# Reading an antibody interface with a DUF503 protein

The target is a bacterial DUF503 domain-containing protein, or possibly one domain of it: MVVGIMTVEIFLGDAFSLKEKRQVVKSVIERLKNRFNVSVAEVGKQNDLQWAVIGMACVSNSTEHVESQMDHILNFMNGDGRFSVEEIEREVQHF

The starting binder is an antibody Fv, made of heavy and light variable domains: VH: QVQLVQSGAEVKKPGASVKVSCKAFGYTLTRLVVHWVRQAPGQGLEWVGWINPYNGVTNYAQKFQGRVTMTRDTSISTAYMELSRLRSDDTAVYYCARNERKDLDLKIWGQGTMVTVSS VL: DIQMTQSPSSVSASVGDRVTIACRASESILNYLNWYQQRPGKAPQLLIYAASNLESGVPSRFSGSGSGTDFTLTINSLQPEDFATYYCQQLFDFRWTFGGGTKLEIK

In silico complex, binder last:
Amino acid sequence: MVVGIMTVEIFLGDAFSLKEKRQVVKSVIERLKNRFNVSVAEVGKQNDLQWAVIGMACVSNSTEHVESQMDHILNFMNGDGRFSVEEIEREVQHF
Amino acid sequence: QVQLVQSGAEVKKPGASVKVSCKAFGYTLTRLVVHWVRQAPGQGLEWVGWINPYNGVTNYAQKFQGRVTMTRDTSISTAYMELSRLRSDDTAVYYCARNERKDLDLKIWGQGTMVTVSS
Amino acid sequence: DIQMTQSPSSVSASVGDRVTIACRASESILNYLNWYQQRPGKAPQLLIYAASNLESGVPSRFSGSGSGTDFTLTINSLQPEDFATYYCQQLFDFRWTFGGGTKLEIK
């Protein structure tokens, strides 16, 4: 069993209300859940106006499949246009 | 007010390359994705790809893989699309477009750049 | 890639008519669908976002509906300025695709 774990720190810029930031974060999580077979949540900086941390996990029997899925998720997020992907931490673990 | 202004019309011969520019006004082109969309005369809209100007990451429609290159110069708030090995069926108006900051939707379009490929 | 099928490809109608344009996605796109109006010689303009929301300044005779795979743009009481081509577009995936367009001709 292979597990991919990824955290992505995103920057939404200035001039956002906390309500508007949360709407963007909710939207990106909704799209990720519906586009990919991934567990995803906001895991940090929930009260920050400009930043959010999105945590994700996926499972497979193939390291190559897990790495490819994490790459596709990053392309998906990089193409969103409402935020920039700033920091990425990712890891593949075997069990 | 956010505005996208594109370079002027181009006439090219088959086999040449064209580079279209898209300059942003009213915001800094550093963190917001720029999309390129083209339209051949009398035809529909065709997505070419996007560039993320923060990190330079690009994604191209399969049809254009290997012929299109998207770049940016953030110091002058300008995105570029270069299309190589031009054919007559590349004759089209090329648009750049982007969202407003919090919205996913393409609200802001450049005026378009006519590229004509003829012998 | 997600294919967008738009119908009809053209329609002729009279001022005051009601026109309905359909758009179908090859897989669920939730409500991540936009409608654009393009007048001859102009860039496309956003008309409807998130399937059903009117962009600022768009007349209330325009409406959008649908979710998942089936979507509709409706123009009530057609006006002469509505002569244009209409496009749907999905923005659910990172590779965006457009419908083939519907040319609206006013008689």
């Amino acid at each position: 069993m292979v597990v991919g774990i990824m955290t992505v720190e995103i920057f939404l810029g200035d001039a956002f209300s906390l309500k508007e930031k949360r709407q963007v974060v909710k939207s990106v999580i909704e799209r990720l859940k519906n586009r990919f077979n991934v567990s995803v949540a906001e895991v940090g900086k929930q009260n920050d106006l400009q930043w959010a941390v999105i945590g994700m996990a996926c499972v497979s029997n193939s390291t190559e499949h897990v790495e490819s899925q994490m790459d596709h998720i990053l392309n998906f997020m990089n193409g969103d246009g409402r935020f920039s992907v700033e920091e990425i931490e990712r890891e593949v673990q075997h069990f | 007010q956010v505005q996208l202004v594109q370079s002027g019309a181009e006439v090219k011969k088959p086999g040449a390359s064209v580079k279209v520019s898209c300059k942003a006004f009213g915001y800094t082109l550093t963190r917001l994705v720029v999309h390129w969309v083209r339209q051949a005369p009398g035809q529909g809209l065709e997505w070419v790809g996007w560039i993320n100007p923060y990190n330079g990451v690009t994604n191209y429609a399969q049809k254009f893989q290997g012929r299109v290159t998207m770049t940016r110069d953030t110091s002058i708030s300008t995105a570029y699309m270069e299309l190589s090995r031009l054919r007559s069926d590349d004759t089209a108006v090329y648009y750049c477009a982007r969202n407003e900051r919090k919205d996913l939707d393409l609200k802001i379009w450049g005026q378009g750049t006519m590229v004509t490929v003829s012998s | 890639d997600i294919q967008m099928t738009q119908s009809p490809s053209s329609v002729s109608a009279s001022v005051g008519d009601r026109v309905t344009i359909a758009c179908r996605a090859s897989e669920s796109i939730l409500n991540y669908l936009n409608w654009y109006q393009q007048r001859p010689g102009k860039a496309p303009q956003l008309l409807i976002y998130a399937a059903s929301n009117l962009e600022s300044g768009v007349p209330s005779r325009f409406s959008g509906s649908g979710s998942g795979t089936d979507f509709t743009l409706t123009i009530n009481s057609l006006q002469p300025e509505d002569f244009a081509t209409y496009y749907c577009q999905q923005l659910f995936d990172f590779r965006w695709t457009f419908g083939g367009g519907t040319k609206l001709e006013i008689k």

All structures and binding outcomes here are computational predictions, and none comes from an assay. Residues are numbered sequentially along each chain rather than by an antibody convention.

The site combines target helices with neighbouring loops and a strand. In the starting model, the light chain meets the helical residues Glu30, Arg31, Asn34, Arg35 and Phe76 of the target. The heavy chain covers the target's stretch from Asn78 to Arg82, reaching Phe11, Ser84 and Glu86 with its first two binding loops (CDRs), and Phe16 and Glu20 with its third.

Each variant is compared with its parent, the best design up to that point.

## Heavy CDR3 and light CDR1

Following heavy Asp103→Trp, the antibody is predicted to bind the target more weakly. Both aspartate and tryptophan only graze target Arg82, so the large ring adds bulk without finding a surface to cover. Elsewhere, heavy Arg31 loses its hydrogen bond to target Ser84 and its salt bridge to target Glu86, which suggests an indirect cost. The parent stays.

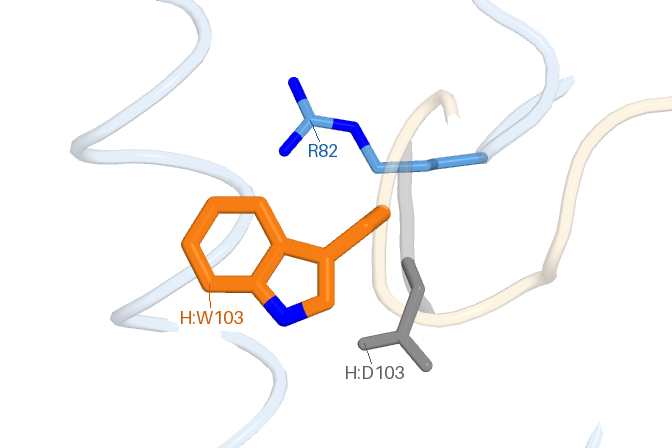
Heavy Asp103→Trp beside target Arg82, with the old side chain in gray, the new one in orange and the target in blue. Only one of the repeated predictions is pictured each time, with dashes for its possible hydrogen bonds; a bond that most other predictions lack is treated as absent in the text.

Grafting heavy Leu104→Tyr and light Leu30→Gln onto the parent loosens its predicted grip. Heavy Leu104 nestles against target Arg31, Asp80 and Arg82, whereas tyrosine finds no lasting contact. Even charged residues have carbon stems that a leucine can lie against, and a rigid ring may fit them poorly. Light Gln30 still touches target Asn34 and adds a hydrogen bond to it, although light Phe92 loses contact with that residue. The heavy mutation looks the likelier cause, but it is not tested alone. Neither is kept.

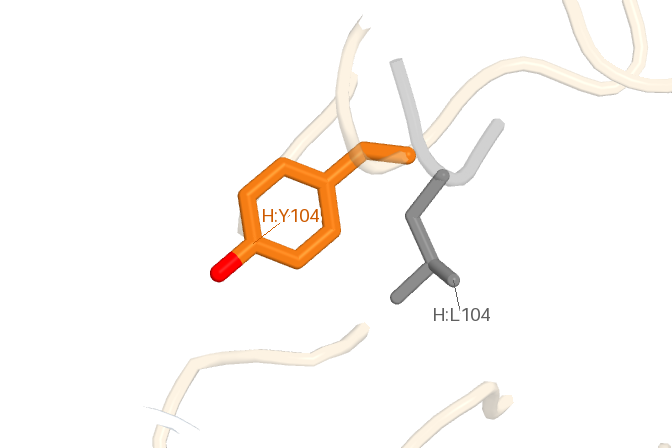
Heavy Leu104→Tyr, with the old binder laid onto the new pose and no target residue near enough to draw.

## Around target Asn78, Gly79 and Phe76

The variant with heavy Asn52→Gly and heavy Asn55→Ser is one to drop, as it is predicted to bind far worse. In the parent, heavy Asn52 hydrogen-bonds to the backbone of target Asn78, and heavy Asn55 bonds to the same residue. Glycine has no side chain to offer and serine has a shorter reach, so this polar anchor plausibly gives way. The variant cannot be placed reliably on the target, leaving its new contacts unknown.

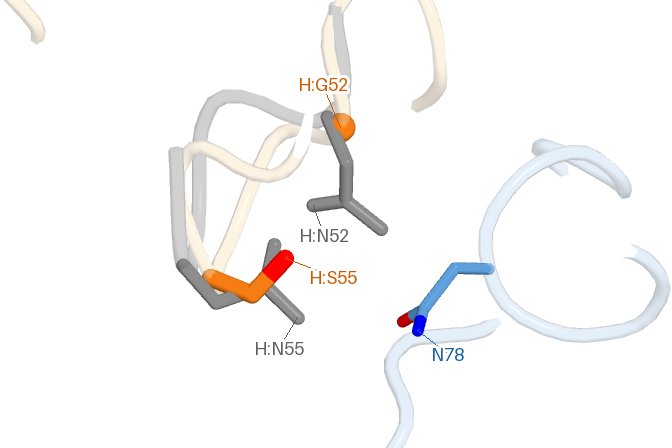
Heavy Asn52→Gly and Asn55→Ser near target Asn78, with the variant laid onto the parent's pose.

The variant with heavy Val33→Ile and light Asp93→Glu, set against the parent, is a far weaker predicted binder and is discarded. Heavy Val33 lies against target Gly79 and Gly81, while light Asp93 forms a salt bridge with target Arg35. Each mutation adds just one carbon and preserves the chemistry, yet no dependable binding geometry emerges. Glycines allow a close approach that may leave no room for isoleucine, or glutamate may misplace the charge. The pairing cannot separate these possibilities.

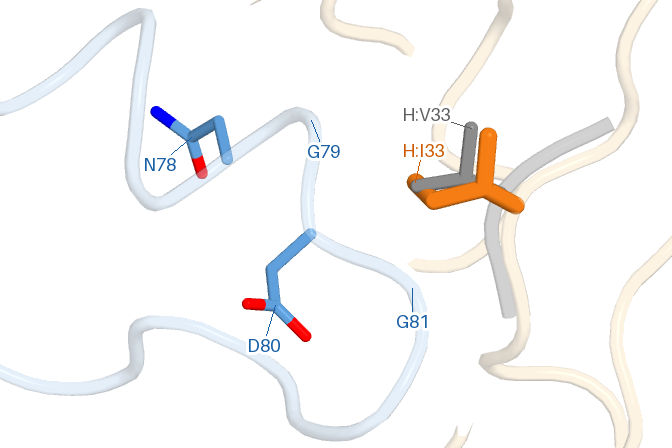
Heavy Val33→Ile beside target Asn78 through Gly81, with the variant laid onto the parent's pose.

Adding heavy Arg31→Ser and heavy Asn55→Tyr should make binding weaker. Heavy Ser31 touches target Phe16, giving up the arginine's contact with target Phe11, hydrogen bond to Ser84 and salt bridge to Glu86. Heavy Tyr55 trades the bond to target Asn78 for bonds to the backbone of target Phe11 and Gly13, and leans against Phe11 and Phe83.

The antibody also shifts. Heavy Trp50 and Asn52 leave target Asn78 and engage Gly81, with the tryptophan also reaching Asp80, and heavy Val33 loses target Gly79. The new contacts apparently do not repay those surrendered, and the parent stands.

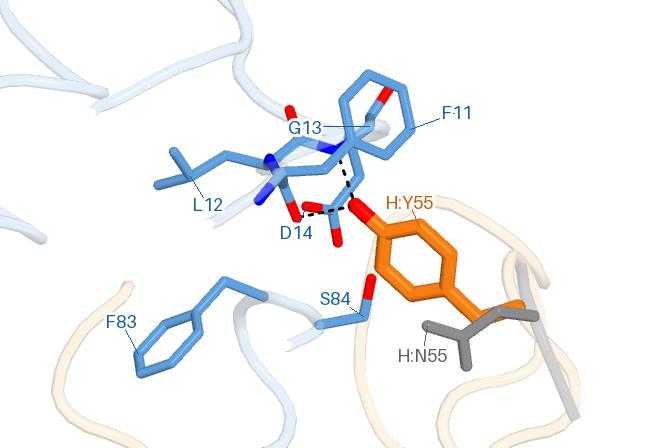
Heavy Asn55→Tyr near target Phe11, Gly13 and Phe83, with the old binder laid onto the new pose.

If the binder takes on light Phe94→Ile, its predicted engagement with the target stays about the same. Phenylalanine rests against target Phe76, and isoleucine keeps that contact while also reaching target Asn75 and Gly79. An aromatic ring therefore seems dispensable here, though touching more residues brings no clear gain. The mutation is not carried forward.

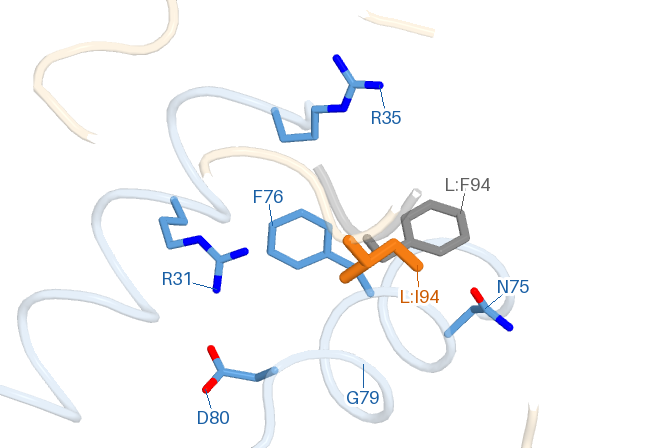
Light Phe94→Ile among target Asn75, Phe76 and Gly79.

## Around target Phe11, Phe16 and the charged helix

Following heavy Arg101→Asp, the antibody is predicted to bind far more weakly, so the parent remains. The arginine lies against target Phe16, while the aspartate variant has no trustworthy placement. Arginine's long stem and flat, positive tip generally suit an aromatic neighbour. A short acid offers neither, and might also be repelled by target Asp14 nearby.

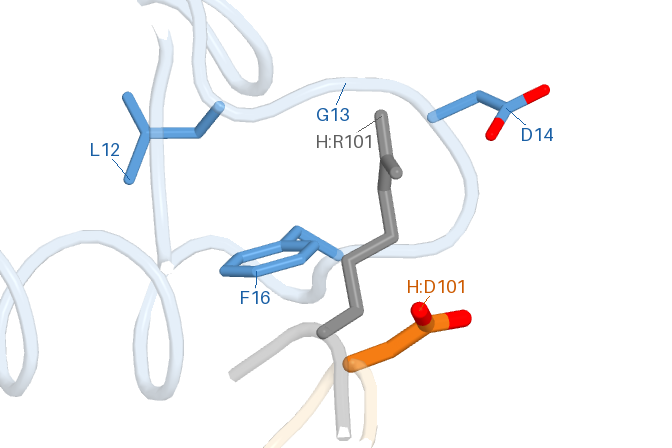
Heavy Arg101→Asp near target Asp14 and Phe16, with the variant laid onto the parent's pose.

Grafting heavy Arg31→Asn and heavy Leu104→Tyr onto the parent greatly loosens its modelled grip, and both are set aside. The complex is too uncertain to read new contacts from. Asparagine cannot reproduce the salt bridge to target Glu86, and tyrosine again replaces the leucine that fits against target Arg31, Asp80 and Arg82. Disturbing both patches may compound the damage, but each mutation's share is unknown.

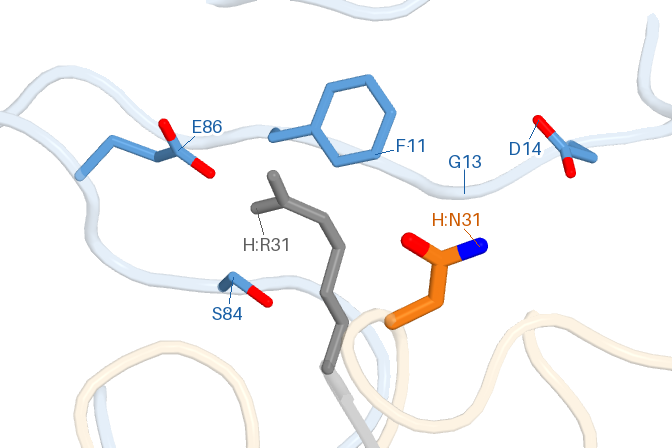
Heavy Arg31→Asn near target Phe11, Ser84 and Glu86.

The variant with heavy Lys102→Val and light Tyr32→Arg is another to drop, with far worse predicted binding. Heavy Lys102 stretches along target Phe16 and Glu20, while light Tyr32 hydrogen-bonds to target Glu30 and lies against target Arg31. Valine lacks the lysine's reach and charge, and the new arginine would bring a positive charge near target Arg31. Either could hurt, but there is no reliable model of the complex to say which.

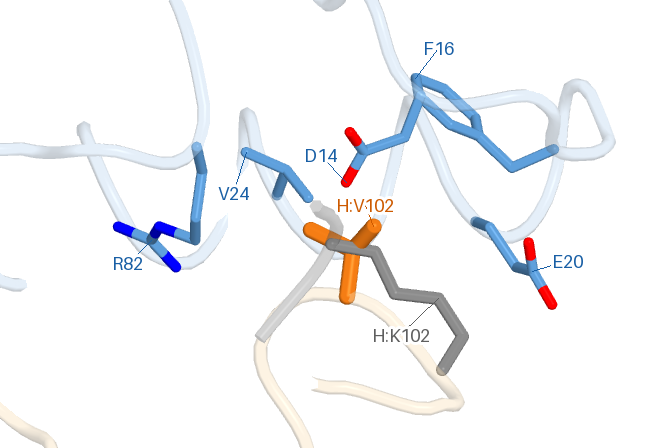
Heavy Lys102→Val near target Phe16, Glu20 and Val24.

## Heavy CDR2, light CDR3 and their neighbours

The variant with heavy Trp50→Gln and light Asp93→Leu, set against the parent, is computed to be a far weaker binder and is not retained. Heavy Trp50 spreads its ring over target Asn78 and Gly79, a surface that glutamine would probably cover less well. Leucine at light 93 has no charge to pair with target Arg35. How this variant would sit is unresolved, and the loss cannot be assigned to one mutation.

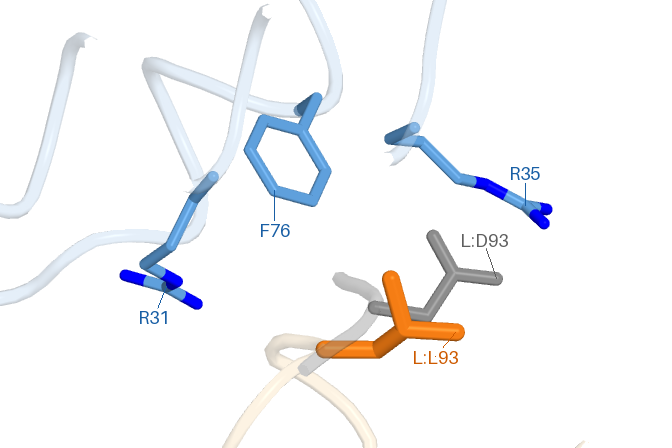
Light Asp93→Leu near target Arg31, Arg35 and Phe76.

Adding heavy Asn52→Tyr should make binding weaker, and the parent again stays. The small amide hydrogen-bonds to the backbone of target Asn78, and a tyrosine's hydroxyl probably sits too far out to substitute. No convincing arrangement of the complex is available to confirm this. Still, the mutation comes alone, so it directly favors asparagine over tyrosine here.

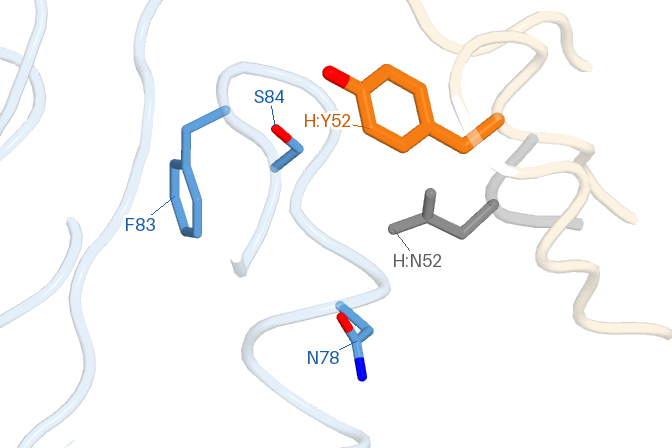
Heavy Asn52→Tyr near target Asn78, Phe83 and Ser84.

If the binder takes on light Phe94→Thr, its predicted engagement is greatly enhanced, and this variant becomes the parent. Threonine keeps the contact with target Phe76 and adds target Gly79. Elsewhere, the backbone of heavy Thr58 gains a hydrogen bond to target Asn75, and light Tyr32 settles against target Glu30. Isoleucine also reaches target Gly79, without benefit, so that contact alone is no explanation. Threonine's smaller, more polar side chain may instead let both antibody chains seat better.

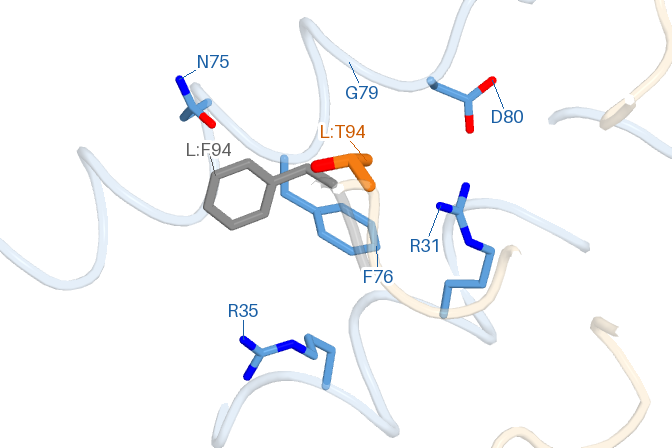
Light Phe94→Thr among target Asn75, Phe76 and Gly79.

Following light Phe92→Arg, the antibody is predicted to bind more strongly, and the mutation joins light Thr94 in the parent. Phenylalanine lies against target Asn34 and Arg35 and bonds through its own backbone to target Arg31. Arginine replaces these contacts with a hydrogen bond to the backbone of target Asn34. Light Tyr32 switches its hydrogen bonding from target Ser27 and Glu30 to Asn34, and light Leu30 leaves target Glu30. A polar residue may suit this polar helix better, but such mixed changes do not clearly explain the gain.

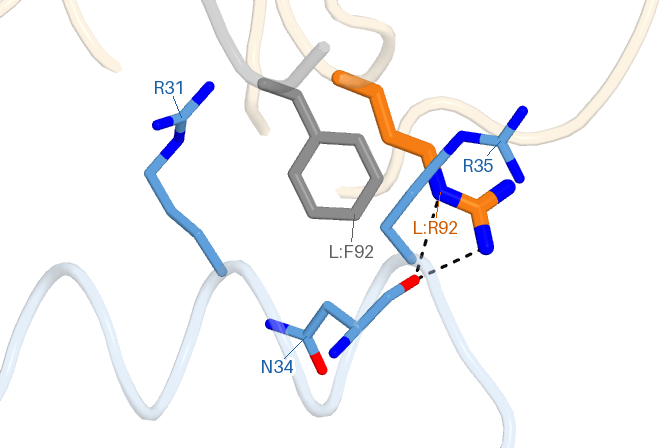
Light Phe92→Arg beside target Arg31, Asn34 and Arg35.

Grafting heavy Leu32→Trp and heavy Val57→Ala onto the parent leaves its predicted grip about the same. Heavy Leu32 only brushes target Gly81, and tryptophan makes similarly faint contact with target Asp14 and Gly81. At heavy 57, alanine touches target Asn78 as valine does. Both positions appear tolerant, unless opposing effects cancel, and neither mutation is kept.

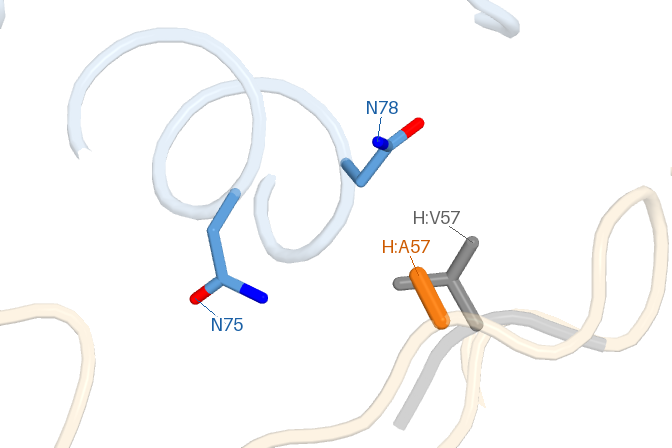
Heavy Val57→Ala near target Asn75 and Asn78.

The variant with light Arg92→Gln and light Trp96→Arg is a keeper, predicted to bind better, and becomes the parent. Light Gln92 gives up the bond to the backbone of target Asn34 but lies against that residue and target Arg31. It restores the bond from its own backbone to target Arg31 and also bonds to that arginine's backbone. Light Trp96 has no consistent target contact, whereas light Arg96 hydrogen-bonds to the backbone of target Gly79, at the price of approaching the like charge of target Arg31.

Light CDR1 adjusts too: the backbone of Ser28 bonds to target Asn34, Leu30 regains target Glu30, and Tyr32 exchanges target Asn34 for Ser27. The gains seem to outweigh any repulsion, although neither mutation can be credited alone.

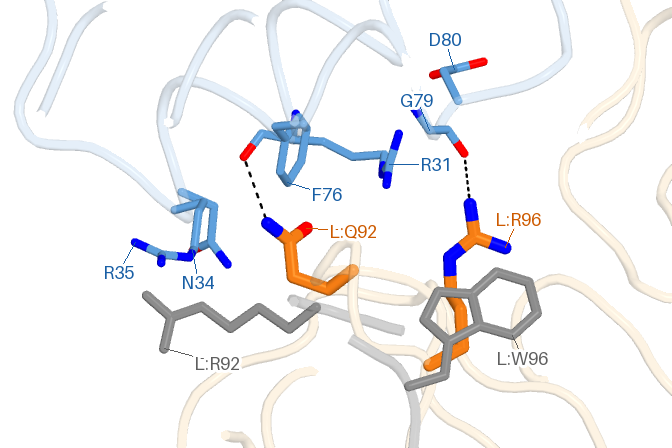
Light Arg92→Gln and Trp96→Arg near target Arg31, Asn34 and Gly79.

The variant with light Ser28→Arg and light Asp93→Ser, set against the parent, is a far weaker predicted binder and is rejected. Light Arg28 merely skims target Asn34, without the backbone hydrogen bond. Light Ser93 touches target Arg35 but cannot keep the salt bridge, and light Tyr32 no longer rests against target Glu30. Light Glu27 forms its own bridge to target Arg35, heavy Tyr54 meets target Glu86, and light Thr94 reaches target Asn75. These apparently fail to compensate, and either mutation could be responsible.

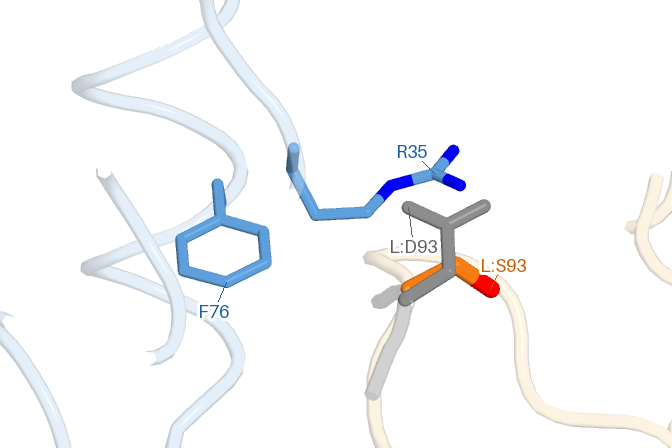
Light Asp93→Ser near target Arg35 and Phe76.

## The interface as a whole

The best design in the series carries light Phe92→Gln, Phe94→Thr and Trp96→Arg relative to the start, with the heavy chain unchanged. It is predicted to bind far better than the starting antibody, through a confidently modelled interface.

Its sequence is: VH: QVQLVQSGAEVKKPGASVKVSCKAFGYTLTRLVVHWVRQAPGQGLEWVGWINPYNGVTNYAQKFQGRVTMTRDTSISTAYMELSRLRSDDTAVYYCARNERKDLDLKIWGQGTMVTVSS VL: DIQMTQSPSSVSASVGDRVTIACRASESILNYLNWYQQRPGKAPQLLIYAASNLESGVPSRFSGSGSGTDFTLTINSLQPEDFATYYCQQLQDTRRTFGGGTKLEIK

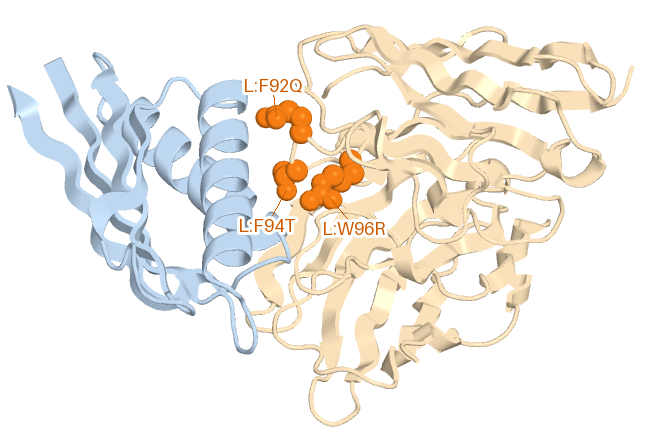
The whole final complex, with the target in pale blue, the binder in pale orange and the side chains that differ from the start as orange spheres.

Against the target's helices, the predictions favor a polar light CDR3. The clearest preference is for small threonine at light 94, beside target Phe76, over phenylalanine or isoleucine. Light Gln92 and Arg96 are favored as a pair, bonding to the target backbone at Arg31 and Gly79. Light Asp93 opposite target Arg35 and light Tyr32 at target Ser27, Glu30 and Arg31 look worth preserving, though the evidence comes only from paired mutations.

On the heavy side, the predictions favor small amides at 52 and 55 for target Asn78, a broad ring at 50 and compact valine at 33 around target Gly79, and leucine at 104 against target Arg31, Asp80 and Arg82. They also favor long, positive side chains at heavy 31, 101 and 102, near target Phe11 and Phe16, although heavy Arg101 makes no steady contact in the final model. Among these heavy positions, only 52 and 101 are tested alone.

The predictions argue against tryptophan at heavy 103, tyrosine at heavy 52 and probably 104, an acid at heavy 101, and probably any loss of the short acid at light 93. Above all, they favor side chains that fit closely around the target's Asn75 to Gly81 stretch while offering polar partners to its Glu30 to Arg35 helix.